User: A methionine on one helix of this ABM domain-containing protein lies in the middle of a nanobody's binding site. Numbering runs sequentially along each chain, with no antibody scheme.

Target: MTKPVTVAEIVTFRLADGADETAFISAAAAVEDKLQSSGQMLARTLSRTEDGLWTDHVIWRSQEAASAAAQEVMQSPVCAPFLALIDNDSVAMSHGAIARRMD

Starting nanobody: QVQLAESGGGLVQPGGSLRLSCSASGGFDRIYIMGWYRQAPGKQRELVASIDRQSGDTTNYADSVKGRFTISRDNVEKRVYLEMNNLKPEDTAVYYCNAIRKLKPYWGQGTQVTVSS

In silico complex, binder last:
């Protein structure tokens, strides 16, 4: 079997009205801990602009891994606080095969 | 904001075939993953098949249905289909359409599939 290409998942969003930023960062860490155990998540960077636009940039071993993780997040009680703090109408998501990465 | 409606369930004899359909209204263009889950009485809901919007329409199937079930997507009619062939009594369950749009899951109300003599 050929090795699947690694995938960048890029999600941008704003937090829901009244969301506490410290609580959000803690909730994001809980999601990370949940997903990291499978070995499919290679890297994650969570960042925010001065005006409150967040970017969650994850590198997955494959598109299949990214899709499986999405299903896990939607069904896991551990991940529910993270999802509840995001303004879902603001979400934009893309997946791309990684052409080049520099650490 | 996404509404899902299933159809096509019913009673069928072992070895028979059924085709489930799921229509999606609202936001179909932003749906990342659609699929089918099933739940038999006293059991946990389990993934049956899924299809995503990425290049090649990546599909995933539960081991128990591989070779017998086929998932497909019609982007024009905004539907997902599950072709179920060579049905067995253990396939008896309520089948739920599922969609993930952005970061939120959506579920249909379910359609009963019963495989019995």
């Amino acid at each position: 079997m050929t090795k699947p290409v690694t995938v960048a998942e890029i999600v941008t969003f704003r937090l829901a009205d009244g969301a506490d930023e410290t609580a959000f960062i803690s909730a994001a860490a809980a999601v990370e801990d949940k997903l990291q155990s499978s070995g499919q998540m290679l890297a994650r960077t969570l960042s925010r602009t001065e005006d409150g636009l967040w970017t969650d940039h994850v590198i997955w071993r494959s598109q299949e891994a990214a899709s499986a993780a999405a299903q896990e997040v939607m069904q896991s009680p551990v991940c529910a606080p993270f999802l509840a703090l995001i303004d879902n109408d603001s979400v934009a998501m893309s997946h791309g095969a990684i052409a080049r990465r520099m650490d | 904001q996404v509404q899902l409606a299933e159809s096509g369930g019913g009673l069928v004899q072992p070895g028979g075939s059924l085709r489930l359909s799921c229509s999606a209204s609202g936001g179909f263009d932003r749906i990342y993953i659609m699929g089918w889950y099933r739940q038999a009485p006293g059991k946990q809901r389990e993934l049956v098949a899924s299809i995503d919007r990425q290049s090649g329409d990546t599909t995933n199937y539960a081991d128990s249905v591989k070779g017998r079930f086929t998932i497909s997507r019609d982007n024009v009619e905004k539907r997902v289909y599950l072709e179920m062939n060579n049905l067995k009594p253990e396939d008896t369950a309520v089948y739920y359409c599922n969609a993930i749009r952005k970061l939120k899951p959506y579920w249909g109300q379910g359609t009963q599939v019963t495989v019995s003599s």

Reply: That is target M74, near a hydrophobic patch formed by I86, V91 and M93. All structures and outcomes here are model predictions, untested by experiment.

User: The first trial combines K102W and P105W in the binder's CDR3. K102 lies against target N88 and V91, hydrogen-bonding to the D89 and V91 backbone; P105 touches M74.

Reply: The pair is expected to reduce affinity sharply. No reliable pose emerges, perhaps because two indole rings crowd the loop.

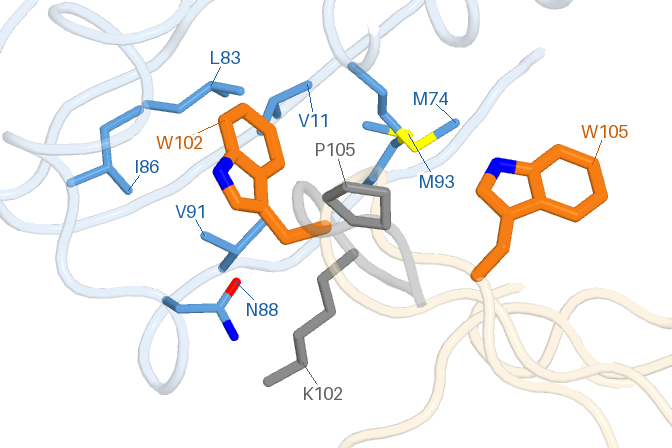
K102W and P105W near target M74, N88 and V91, with old side chains gray, new ones orange and target residues blue. Throughout, dashed lines are the polar contacts of just the one model drawn; the text counts only contacts that most of the models share.

User: What about I33Y with L103F? In CDR1, I33 meets target S67 and Q71, while L103 nestles among M74, I86, V91 and M93.

Reply: They are predicted to be strongly deleterious. The binding mode becomes uncertain; either rigid ring may be too large.

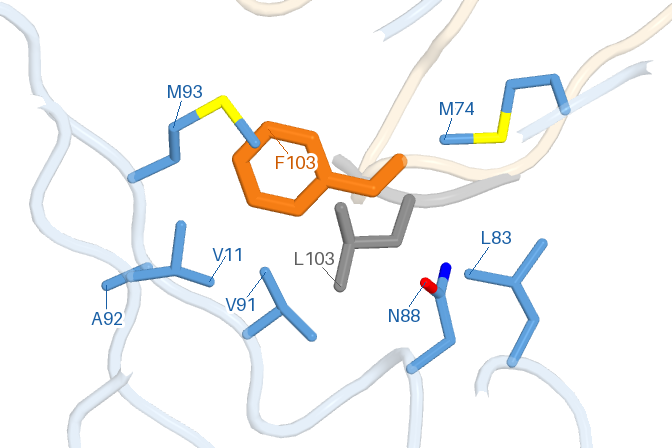
L103F overlaid on the earlier pose, near target M74, V91 and M93.

User: And Y32E with S50K? Y32 hydrogen-bonds to target Q63, S67 and H95 and covers A70 and M93. S50, in CDR2, grazes Q71.

Reply: This variant badly underperforms in silico, with no dependable pose. Glutamate probably cannot replace the ring's packing, though the lysine may contribute.

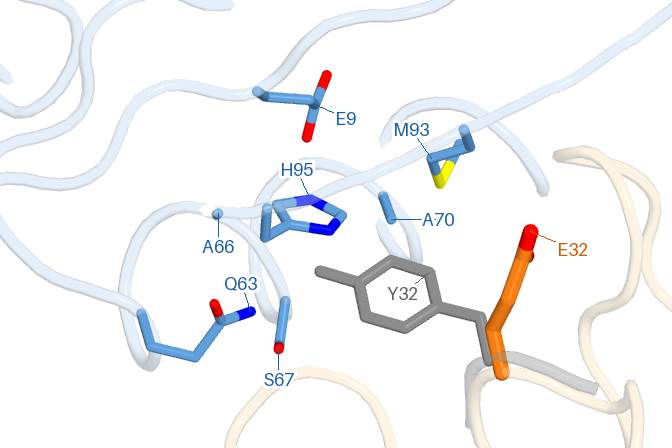
Y32E overlaid on the earlier pose, near target Q63, M93 and H95.

User: Next come D52N and P105L. D52 hydrogen-bonds to target S67, and P105 rests on M74.

Reply: These are predicted to boost binding, and both enter the parent sequence, the best design so far. N52 keeps the hydrogen bond, while L105 reaches Q75 as well as M74, plausibly covering more helix. Framework Y37 and N60 gain contacts with target Q71 and E64, respectively, although I33 loses Q71.

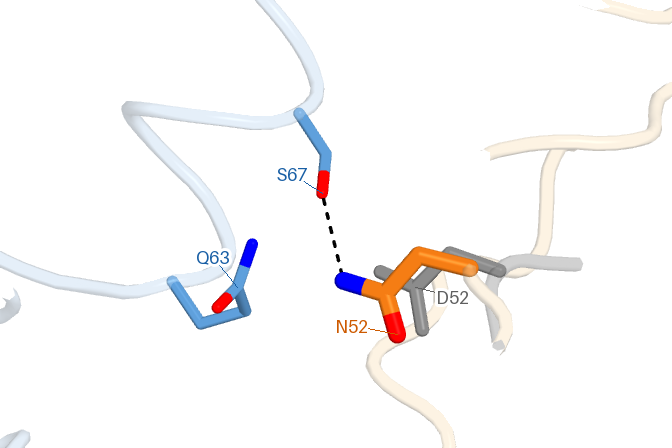
D52N beside target Q63 and S67.

User: How about I33F, N52D and I100V? I33 touches target S67, N52 hydrogen-bonds to it, and I100 spans A70, Q71 and M74.

Reply: Predicted binding falls steeply, and placement is unreliable. Aspartate allowed a pose earlier, so suspicion falls more on the added ring or the shorter valine.

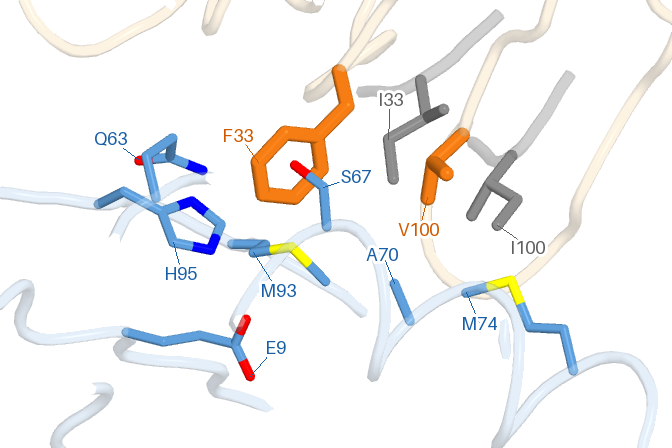
I33F and I100V near target S67, A70 and M74.

User: What of I33Y with N98F? I33 sits on target S67, and N98 in CDR3 hydrogen-bonds to Q71.

Reply: A large affinity loss is expected, without a convincing pose. Phenylalanine cannot make that hydrogen bond, and both rings may crowd the helix.

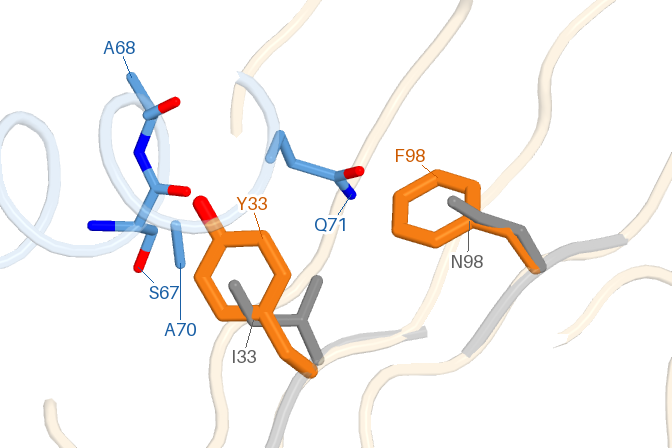
I33Y and N98F overlaid on the earlier pose, near target S67 and Q71.

User: Consider I33N, T58L and L105V. I33 contacts target S67, T58 meets Q63 and E64, and L105 covers M74 and Q75.

Reply: Together they are predicted to diminish binding greatly. No pose is trustworthy; leucine may suit its polar neighbors poorly, or valine may fall short of M74.

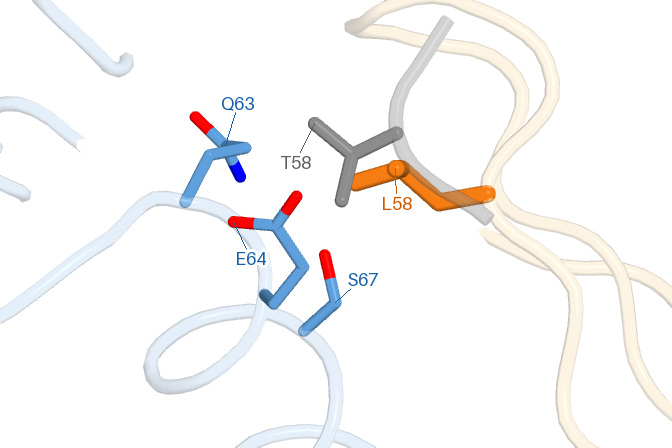
T58L beside target Q63 and E64.

User: And I33L with S55D? I33 leans on target S67, while S55 has no persistent contact.

Reply: The pair outperforms in silico and is carried forward. L33 still touches S67, and D55 just brushes Q63, so the contacts leave the gain unexplained.

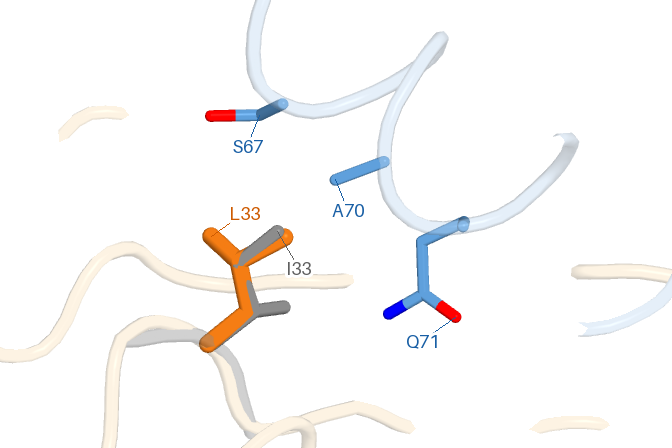
I33L near target S67, A70 and Q71.

User: What do Y32F and L33F do? Y32 hydrogen-bonds to target Q63 and H95 and contacts A70 and M93; L33 touches S67.

Reply: They are expected to reduce affinity substantially. F32 stays against M93 and H95 but loses A70 and both hydrogen bonds. F33 keeps S67, while binder Y37 loses Q75. The missing hydroxyl probably matters, though F33 could also shift the fit.

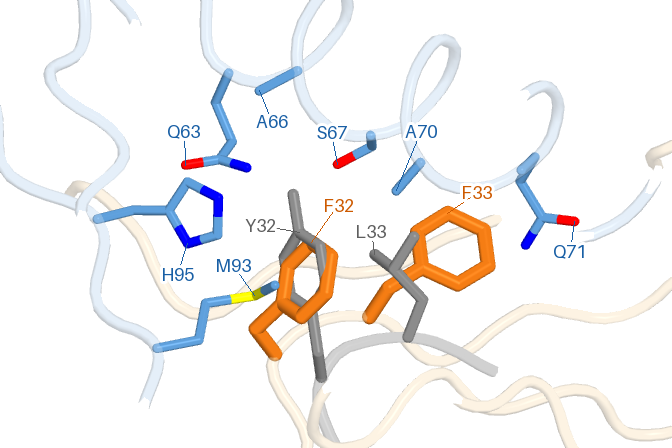
Y32F and L33F near target Q63, S67 and H95.

User: Now Y32K, L33F, K102E and L105Y. The old residues respectively contact target Q63, A70, M93 and H95; S67; N88, D89 and V91; and M74 and Q75.

Reply: The set is predicted to be severely deleterious, leaving no credible pose. Losing the tyrosine and placing glutamate near acidic D89 are both plausible causes.

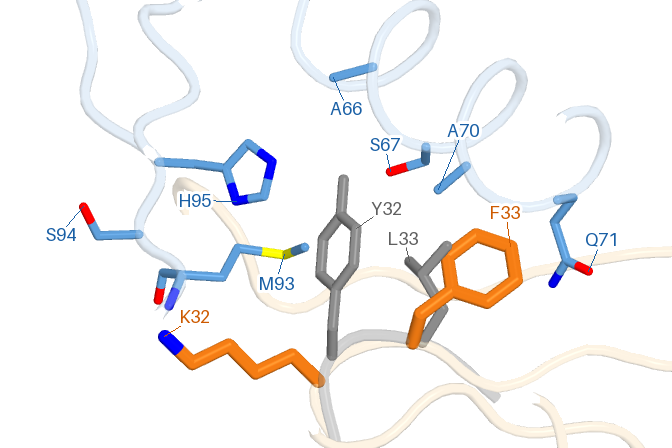
Y32K and L33F overlaid on the earlier pose, near target S67, M93 and H95.

User: How do D55Q and L103M fare? D55 skims target Q63, and L103 sits against M74, I86 and V91.

Reply: They underperform in silico. Yet Q55 contacts Q63 and hydrogen-bonds to the H95 backbone, and M103 adds F82 and L83. Extra contacts do not explain the loss; ordering two flexible side chains may be costly.

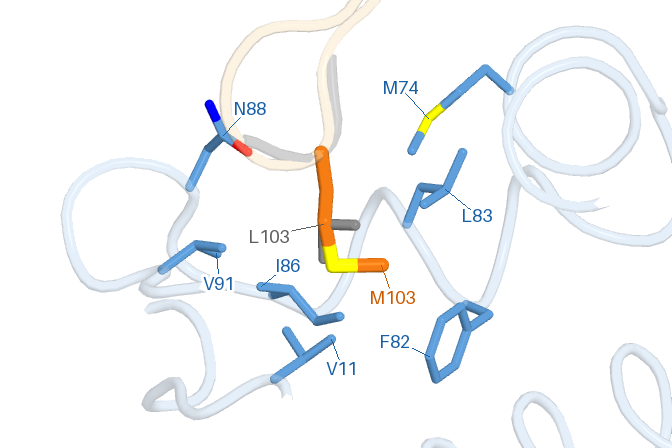
L103M among target M74, F82, L83, I86 and V91.

User: Take R30K, R53I, T58S and K104R. R30 grazes target V91, R53 has no stable contact, T58 meets Q63 and E64, and K104 touches N88.

Reply: The combination is expected to enhance affinity, so all four join the parent sequence. K30 and I53 make no lasting contact, S58 retains only Q63, and R104 keeps N88. No contact accounts for the improvement.

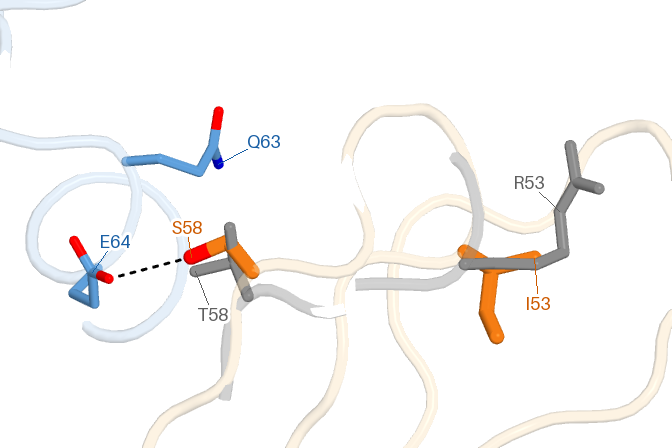
T58S and R53I, with target Q63 and E64.

User: What about N52I, S58D and L103N? N52 now only brushes target Q63, S58 rests against it, and L103 covers M74, I86 and V91.

Reply: Modelled binding drops markedly, with no well-defined pose. Asparagine likely suits the hydrophobic patch poorly, and D58 may repel target E64.

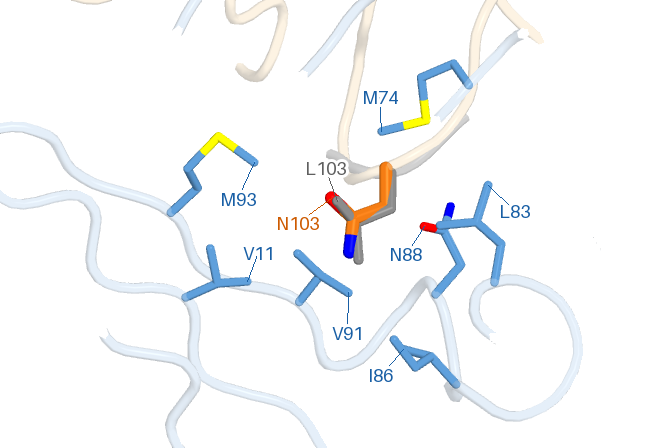
L103N near target M74, I86 and V91.

User: And L33S with Q54P? L33 touches target S67, and Q54 hydrogen-bonds to the M93 backbone.

Reply: They are predicted to be roughly neutral, and the parent sequence stays. S33 hydrogen-bonds to Q71, while P54 has no steady contact. One bond may offset the other.

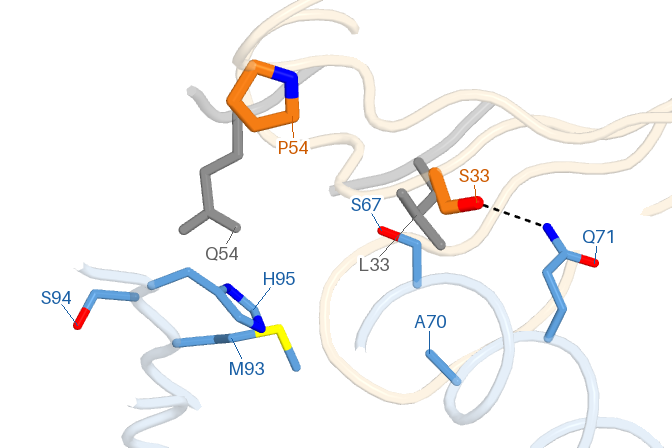
L33S and Q54P near target S67, Q71 and M93.

User: What follows from L33D, I100K, R101T and K102I? L33 meets target S67, I100 spans A70, Q71 and M74, R101 grazes N88, and K102 hydrogen-bonds to the D89 backbone.

Reply: These are predicted to diminish binding drastically, and the pose is unresolved. Lysine may bury a charge against M74, and isoleucine's side chain cannot hydrogen-bond.

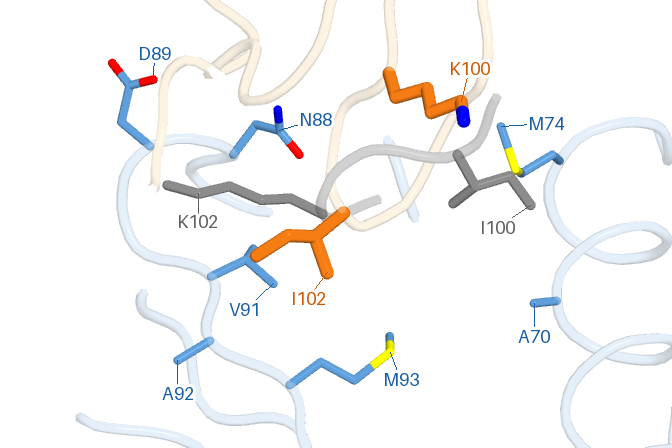
K102I and I100K near target M74, D89 and V91.

User: How about F28I, D57S and R101H? F28 and D57 make no regular contact, and R101 skims target N88.

Reply: The trio is predicted to be beneficial and is kept. I28 and S57 stay off the target, H101 still skims N88, and binder L103 gains L83. The effect may be indirect, through loop shape.

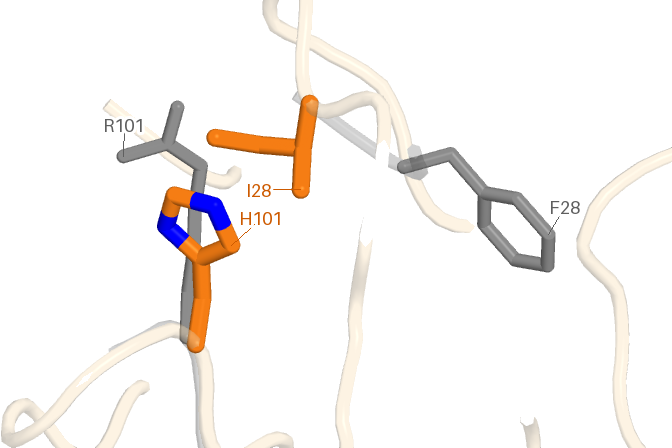
R101H and F28I, with no target residue close enough to draw.

User: Which design is best overall, and what does this target want?

Reply: The parent sequence from that trial far outperforms the start in silico and has a confidently modelled interface.

Final nanobody: QVQLAESGGGLVQPGGSLRLSCSASGGIDKIYLMGWYRQAPGKQRELVASINIQDGSSTNYADSVKGRFTISRDNVEKRVYLEMNNLKPEDTAVYYCNAIHKLRLYWGQGTQVTVSS

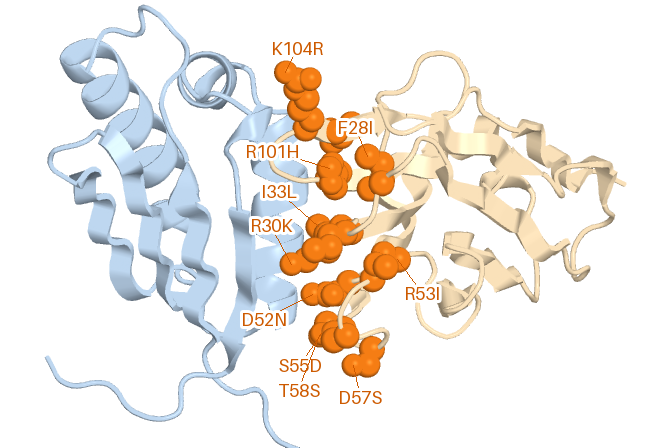
The whole final complex, with the target pale blue, the binder pale orange and side chains differing from the start as orange spheres.

Mutations always came in groups, so individual roles are inferred. The predictions favor tyrosine at binder position 32, packing on target A70 and M93 and hydrogen-bonding to Q63 and H95. They favor aliphatic I100, L103 and L105 around target M74, with L103 extending to L83, I86 and V91.

Polar binder residues complete the interface: Y37 and N98 hydrogen-bond to target Q71, Y37 also to Q75, N60 to the E64 backbone, and K102 to the D89 backbone. Position 33 accommodates leucine, isoleucine or serine.

The predictions argue against replacing Y32 or K102, adding aromatic rings at 33, 98, 103 or 105, and putting charged or polar side chains at 100 or 103.